# A minibinder against prefoldin subunit beta: design review

The starting design was an 81-residue minibinder that laid its first helix and first strand, with the adjoining loops, against the helices of prefoldin subunit beta from Halobacteria. All structures were predicted, and every verdict on binding was computed from their interfaces rather than measured.

Starting design: GFSPEDFVEIFRILLRAALSLERPREFRLPFRPDFSEEEREELLEELEAAVEEILKESGKSATYEVGEEDGTFYLSASPPD

Target sequence: MQGNLPPEAQEKIEQLQDLQETAQEVAVQKQEAESNLTEAKNALDELENIDEGTTMYRNVGELLVETDYEQAEEDLDEKVDSLEIRLETLEKQEERVQDQFESLQEELEDMLGGMGGGPAGPGGPGAGGA

Co-folded model of the target and the binder:
Amino acid sequence: MQGNLPPEAQEKIEQLQDLQETAQEVAVQKQEAESNLTEAKNALDELENIDEGTTMYRNVGELLVETDYEQAEEDLDEKVDSLEIRLETLEKQEERVQDQFESLQEELEDMLGGMGGGPAGPGGPGAGGA
Amino acid sequence: GFSPEDFVEIFRILLRAALSLERPREFRLPFRPDFSEEEREELLEELEAAVEEILKESGKSATYEVGEEDGTFYLSASPPD
Repeated sequence: MQGNLPPEAQEKIEQLQDLQETAQEVAVQKQEAESNLTEAKNALDELENIDEGTTMYRNVGELLVETDYEQAEEDLDEKVDSLEIRLETLEKQEERVQDQFESLQEELEDMLGGMGGGPAGPGGPGAGGA
Repeated sequence: GFSPEDFVEIFRILLRAALSLERPREFRLPFRPDFSEEEREELLEELEAAVEEILKESGKSATYEVGEEDGTFYLSASPPD
């Protein structure tokens, strides 16, 4: 908390800090989804080289559960589709976060220009100060 | 009103926020008309130092340009390739 700044600027700075937390959460989720997508696509590629009668396993937490080729392919296809949709959602969230950041930045810049304005009080960006 | 130290503090906060978005953007910091030529030069030096410090903290390697245009201080930065 910057106790030396005017109260209205402190409010916008707190909103920026909340936005930074959101941005970091989205970035982590996006990285995780990208990694999982790459892994799922690699598994699908490897599956093409495996005989359909091969005994296969999938993870359920720490447990390995037997599955078959057809089920594994269907599960991986579904996982890829789901992850691609999730990445689209996360990308839209990133865009909203960026738009919110730009809005807060503009407000802070207007405050700085208005707070530094001339005798007539708060003015527009930079101009009011002269 | 705002002092030069307040401008630098807000600029540092804005730059840190922009870097956490992983899309460094041009900043424009409003020029305060009551600043003398010496104060403006000193502010520019402090802004340059702040950019170097914050980029070092973030671990990002970027090219940047800090300057003044029409009474507005600005930063233009590019992420590393």

At one end of the site, binder Phe2, Asp6, Phe7 and Ile10 covered a largely nonpolar patch that included target Leu5, Pro6, Leu112 and Met115. Farther along the helix, binder Ile13 met the target's own Ile13, while binder Leu14, Ala17, Ala18 and the loop residue Leu21 surrounded target Phe101. Binder Arg25 formed a salt bridge with target Glu102. On the strand, binder Phe27 rested against target Gln105, and binder Arg28 made a backbone hydrogen bond with target Glu109.

Each design below was made by substitution in the running best, initially this binder, and was compared with it.

## Design 1

The substitutions p.Leu21Val and p.Phe27Lys gave a poorer predicted binder, and the start remained the running best. Binder Leu21 had touched target Phe101 from the loop after the first helix, and binder Phe27 had lain against target Gln105. Valine has less reach than leucine, and lysine replaces a flat ring with a flexible, charged chain. Either could have loosened the fit, but the complex could not be modelled reliably enough to tell.

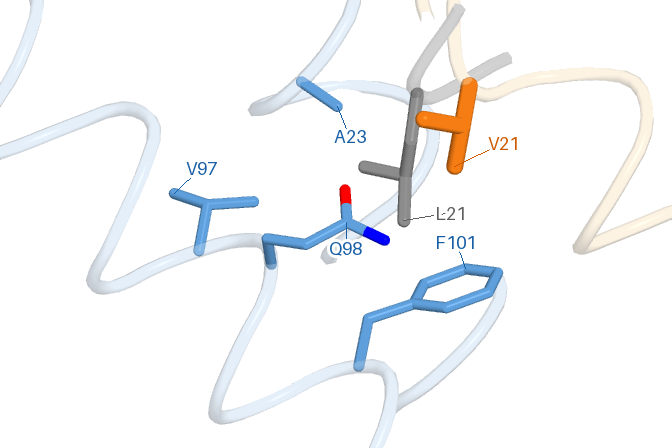
Binder p.Leu21Val, with the old side chain in gray, the new one in orange, and target Ala23, Val97, Gln98 and Phe101 in blue. Dashes in these pictures mark polar contacts in a single prediction; only those that persist from model to model count as bonds in the text.

## Design 2

With p.Ile10Pro and p.Arg16Lys, the design was a poorer predicted binder and was set aside. In the first helix, binder Ile10 had bridged target Leu5 and Leu112, whereas binder Arg16 had only grazed target Gln20. No dependable arrangement of the complex emerged. Proline is the likelier culprit because it disrupts helical hydrogen bonding, although the pair was not separated.

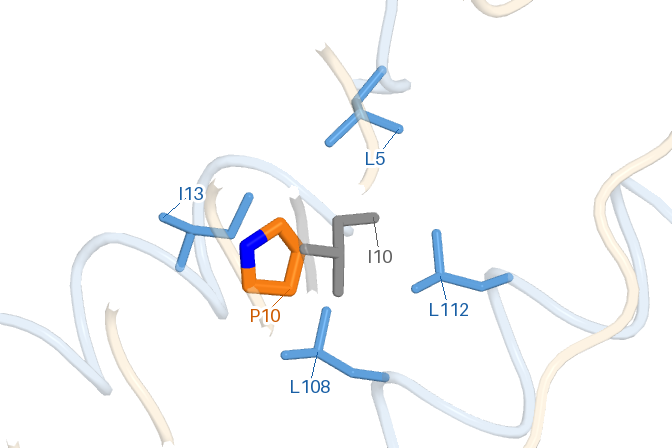
Binder p.Ile10Pro with target Leu5, Ile13, Leu108 and Leu112.

## Design 3

On its own, p.Phe2Tyr left predicted binding about the same and was not kept. Binder Phe2, in the opening loop, had touched target Pro6, Ala9, Met111, Leu112 and Met115. Tyrosine retained the last two and met target Leu5. The binder also shifted: its Ile10 reached target Ile13 and its Leu14 exchanged target Gln105 for Leu16, but its Phe7 left target Leu112 and its Glu22 approached the similarly charged target Glu94. Gains and losses may have cancelled.

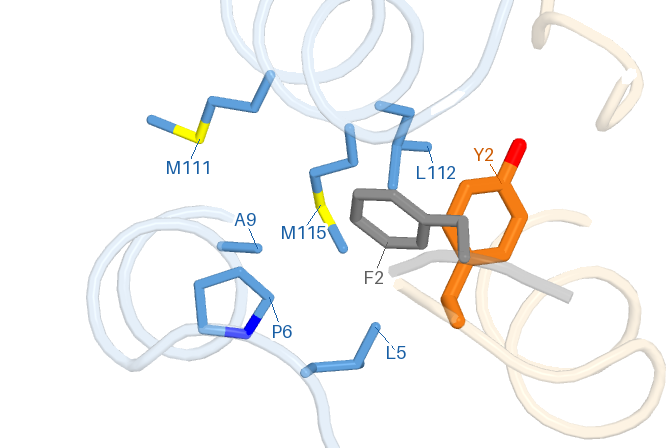
Binder p.Phe2Tyr with target Leu5, Pro6, Ala9, Met111, Leu112 and Met115.

## Design 4

Combining p.Ala17Val and p.Ser76Asp produced a better predicted binder, which became the running best. Binder Ala17, in the first helix, had faced target Gln20 and Phe101; valine kept both and reached target Leu16. The binder moved too, bringing its Leu14 onto that leucine and its Arg25 against target Gln98. Binder position 76, on the third strand, had no lasting target contact in either form. Valine plausibly filled nonpolar space that alanine had left open, though its contribution was not isolated.

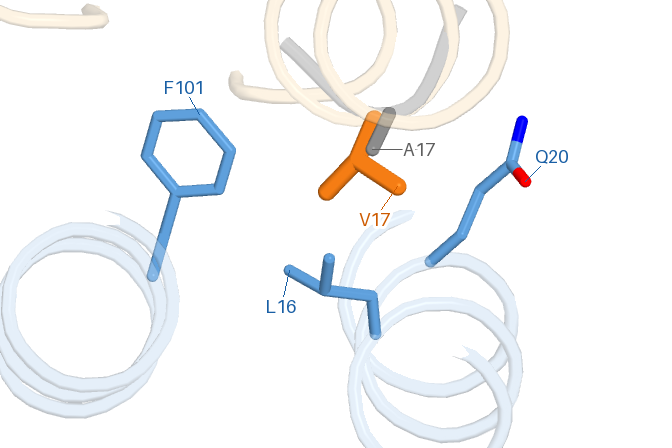
Binder p.Ala17Val with target Leu16, Gln20 and Phe101.

## Design 5

The pair p.Glu9Asp and p.Ser20Asn made a poorer predicted binder and was dropped. Binder Glu9 had had no consistent partner, and binder Ser20 had only brushed target Gln20, Ala23 and Gln24. The new complex was too uncertain to interpret. Both positions lay in the first helix, and aspartate and asparagine are weak helix formers, so a less stable helix is one possible cause.

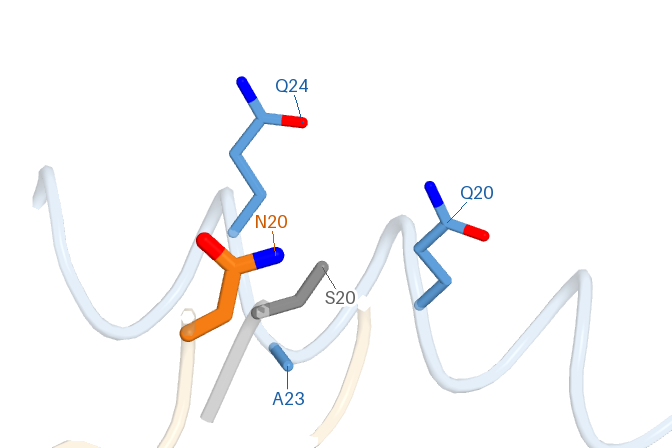
Binder p.Ser20Asn with target Gln20, Ala23 and Gln24.

## Design 6

Together, p.Phe2Tyr and p.Ile13Ala gave a far better predicted binder, and both were carried forward. Binder Tyr2 kept the phenylalanine's contacts with target Leu112 and Met115 but gave up Leu5, Pro6 and Gly116. Binder Ala13 still touched target Ile13 and Leu16, despite its smaller size.

Elsewhere, binder Asp6 gained a hydrogen bond to the backbone of target Asn4, binder Glu9 reached target Ile13, and binder Ile10 reached target Leu108. Removing bulk may have let the helix seat more closely. The neutral showing of tyrosine in design 3 points toward alanine, but that was a different background, and the two substitutions may have cooperated.

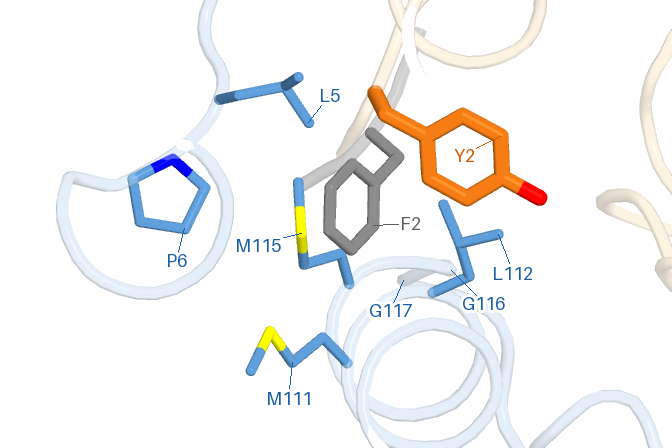
Binder p.Phe2Tyr with target residues including Leu5, Pro6, Leu112, Met115 and Gly116.

## Design 7

Introducing p.Ser20Ile and p.Asp34Pro yielded a poorer predicted binder, so design 6 remained the running best. Binder Ile20 pressed against target Gln20, Ala23 and Gln24, which serine had merely skimmed, while neighbouring binder Leu21 lost target Ala23. The added bulk may have displaced the leucine. Binder position 34 stayed out of regular contact, although proline could have altered its loop.

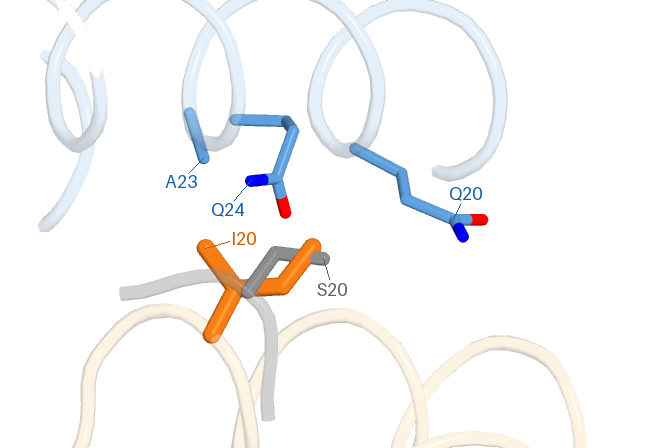
Binder p.Ser20Ile with target Gln20, Ala23 and Gln24.

## Design 8

The design carrying p.Arg32Gln and p.Asp70Phe was a poorer predicted binder and went no further. Binder Arg32 had leaned on target Gly116 from a loop; glutamine made only glancing contact there and at target Met115. Binder position 70, in another loop, engaged the target in neither form. Binder Asp6 lost target Gly3 and binder Leu21 lost target Ala23, but these distant changes could not be assigned to either substitution.

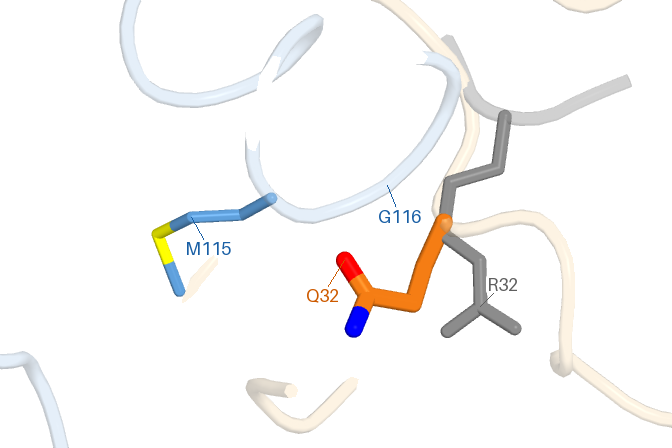
Binder p.Arg32Gln with target Met115 and Gly116.

## Design 9

Pairing p.Arg23Lys with p.Phe27Tyr resulted in a poorer predicted binder, and neither was retained. Binder Arg23, in a loop, had sat near the positive charge of target Lys30, whereas lysine lay against target Gln98. Binder Tyr27 preserved the phenylalanine's contact with target Phe101. These local changes looked harmless, but at the far end binder Tyr2, Asp6 and Phe7 lost target Met115, Gly3 and Leu112, respectively. That loosening may have outweighed a firmer contact between binder Ser20 and target Ala23.

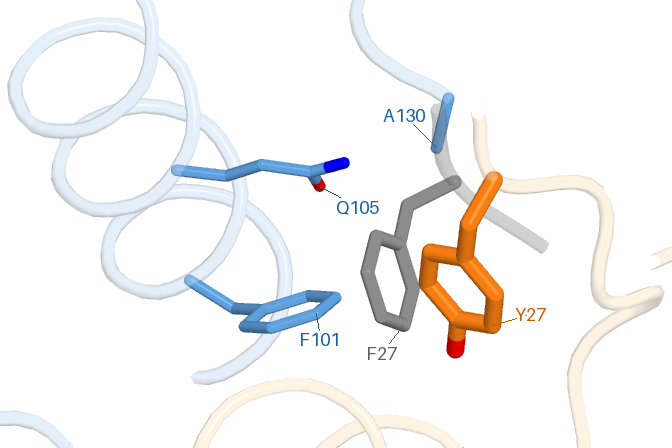
Binder p.Phe27Tyr with target Phe101, Gln105 and Ala130.

## Design 10

The single substitution p.Phe31Leu made the design a poorer predicted binder, and phenylalanine stayed. Neither side chain at this binder loop position touched the target consistently, so the contacts did not explain the result.

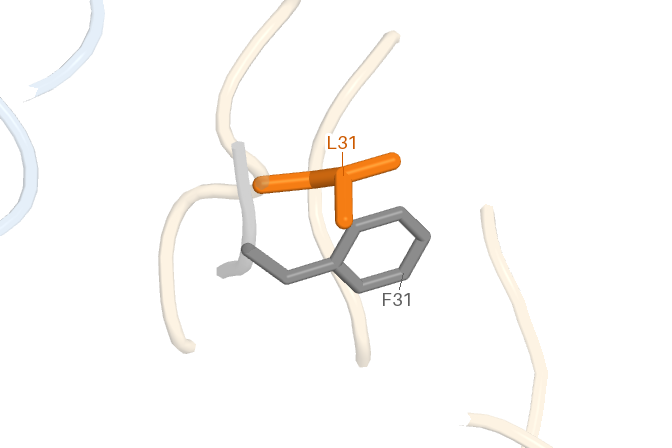
Binder p.Phe31Leu, with no target residue near enough to draw.

## Design 11

From p.Leu14Glu and p.Glu22Asn came a poorer predicted binder, which was discarded. Binder Leu14 had fitted among target Leu16, Phe101 and Gln105; glutamate kept only Phe101. In the following loop, binder Asn22 lacked the former salt bridge to target Lys30, though it also removed a negative charge near target Glu34 and Glu94. The binder shifted, gaining contacts around its Tyr2 while its Leu29 left target Leu112. Placing a charge against nonpolar side chains was probably costly, but the lost salt bridge may have mattered too.

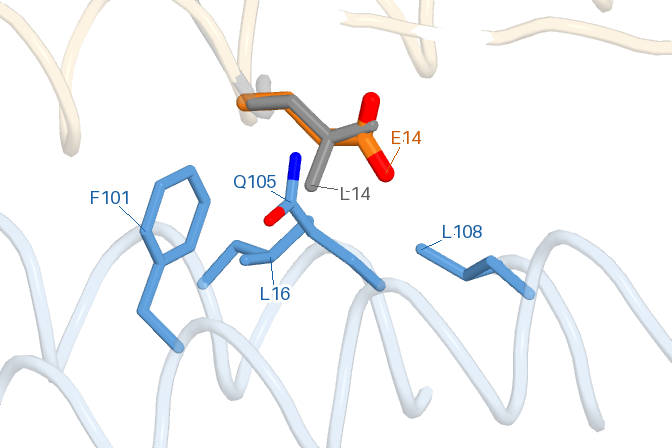
Binder p.Leu14Glu with target Leu16, Phe101, Gln105 and Leu108.

## Design 12

With p.Arg16Pro alone, the design was a poorer predicted binder and was not adopted. Proline touched target Gln20 just as arginine had, yet binder Ile10 lost target Ile13 and binder Leu21 lost target Ala23. Losses on both sides of the substitution suggest that proline, which has no backbone amide hydrogen, distorted the first helix.

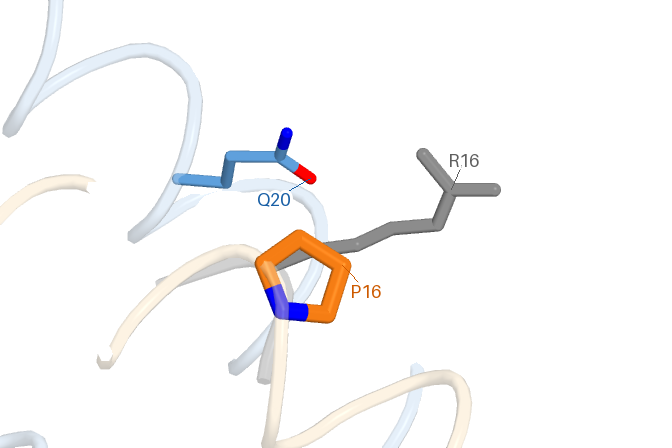
Binder p.Arg16Pro with target Gln20.

## Design 13

The substitutions p.Ala13Gln and p.Leu21Pro produced a far poorer predicted binder, leaving design 6 in place. Binder Ala13 had sat against target Ile13 and Leu16, and binder Leu21 against target Ala23, Val97 and Gln98. The altered binder could not be placed with confidence. Glutamine may have crowded a tight nonpolar spot, while proline removed the leucine's reach and probably constrained the loop. Their separate effects remained unknown.

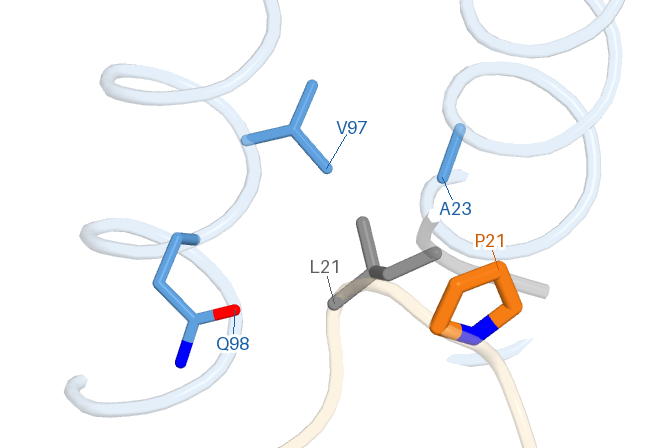
Binder p.Leu21Pro with target Ala23, Val97 and Gln98.

## Design 14

After p.Phe31Val, the design was a comparable predicted binder, and the running best did not change. Valine, like phenylalanine, found no regular partner from this loop, although binder Asp6 lost its hydrogen bond to the backbone of target Asn4. The contacts did not reveal why valine was tolerated where leucine was not.

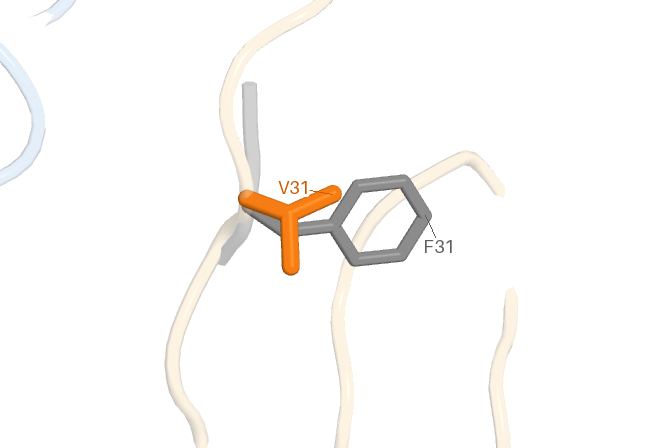
Binder p.Phe31Val, with no target residue within drawing distance.

## Design 15

Making p.Ser20Asp gave a poorer predicted binder, so serine was retained. Where serine had made only light contact from the end of the helix, aspartate hydrogen-bonded to target Gln20 and Gln24. Binder Leu14 also gained target Leu108, but binder Leu21 lost target Ala23, as in design 7. New hydrogen bonds were thus not enough. A preference for a small residue would fit the asparagine, isoleucine and aspartate results, though only aspartate was tested alone.

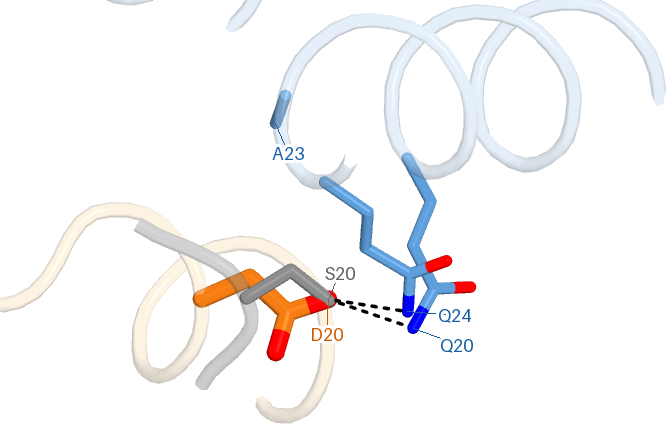
Binder p.Ser20Asp with target Gln20, Ala23 and Gln24.

## Design 16

Taken together, p.Phe27His and p.Arg32Glu made a poorer predicted binder and were left behind. Binder Phe27 had rested on target Phe101, whereas the smaller, more polar histidine only grazed it and target Gln98. Binder Glu32 lost the arginine's contact with target Gly116. Although binder Leu29 gained target Gln105, binder Asp6 parted from target Gly3 and Asn4, and binder Leu21 from target Ala23. Weaker cover of target Phe101 or added negative charge facing an acidic target could each have contributed.

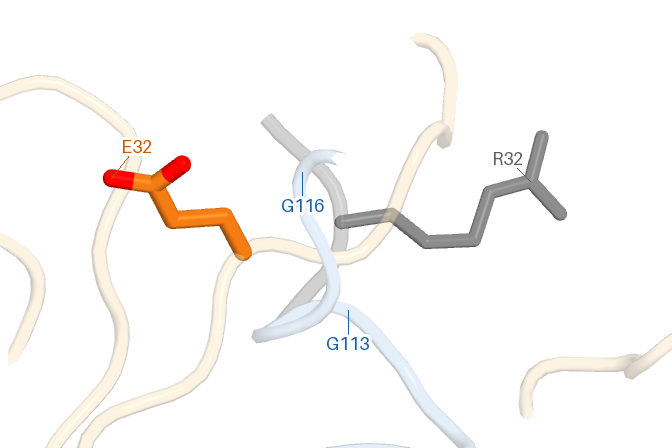
Binder p.Arg32Glu with target Gly113 and Gly116.

## Design 17

The single substitution p.Ala18Gln yielded a better predicted binder, which replaced design 6 as the running best. Binder Ala18 had touched target Phe101 from the first helix. Glutamine kept that contact and added a hydrogen bond to target Gln98. Binder Asp6 exchanged target Gly3 for closer contact with Asn4, binder Glu9 met target Leu5, and binder Ser20 settled against target Ala23. Glutamine probably suited the site because its methylene groups could lie beside the ring while its amide reached a polar partner.

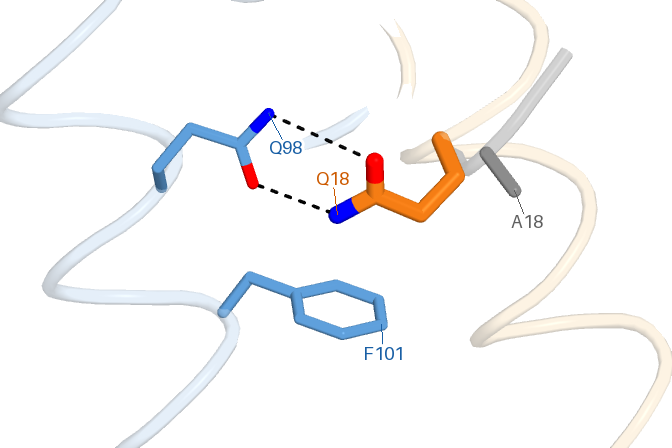
Binder p.Ala18Gln with target Gln98 and Phe101.

## Design 18

With p.Gln18Asn, the design became a poorer predicted binder, and glutamine was kept. Binder Asn18 still touched target Phe101 but made no hydrogen bond to target Gln98. Binder Ser20 also lost target Gln24, and binder Leu21 lost target Ala23 and Val97. Asparagine carries the same amide on a chain one methylene shorter, which suggests that reach mattered here.

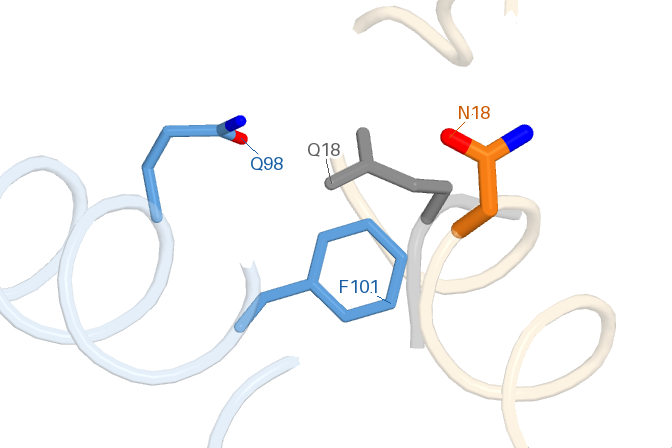
Binder p.Gln18Asn with target Gln98 and Phe101.

## The final design and what the target favors

Design 17 was the best overall, a far better predicted binder than the start, with a confidently modelled interface. It carried p.Phe2Tyr, p.Ile13Ala, p.Ala17Val, p.Ala18Gln and p.Ser76Asp.

Final sequence: GYSPEDFVEIFRALLRVQLSLERPREFRLPFRPDFSEEEREELLEELEAAVEEILKESGKSATYEVGEEDGTFYLDASPPD

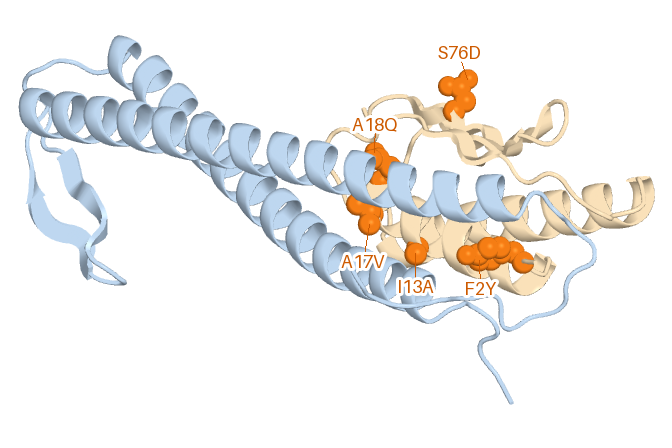
The whole final complex, with the target in pale blue, the binder in pale orange and the side chains that differ from the start as orange spheres.

The predictions favor an unbroken first helix with a nonpolar face. Binder Tyr2, Phe7 and Ile10 covered the patch around target Leu5 and Leu112, while binder Leu14 and Val17 met target Leu16 and Phe101. Binder Leu21 extended this surface to target Ala23 and Val97, and binder Phe27 flanked target Phe101 from the strand. Size appears to matter position by position: the favored binder had small residues at 13 and 20 and a modest branched one at 17, although the evidence for 13 and 17 came from paired substitutions.

Around that core, the predictions favor polar side chains long enough to reach their partners, most clearly binder Gln18 with target Gln98. The final model also held salt bridges from binder Glu22 to target Lys30 and from binder Arg25 to target Glu95 and Glu102.

On the binder, single substitutions argue against proline at helix position 16, asparagine at 18, aspartate at 20 and leucine at 31. Paired ones argue more tentatively against proline at 10, a charge at 14, renewed bulk at 13, and replacing Leu21, Phe27 or Arg32. Overall, the predictions favor a closely seated nonpolar face, with polar contacts added only where they leave that fit undisturbed.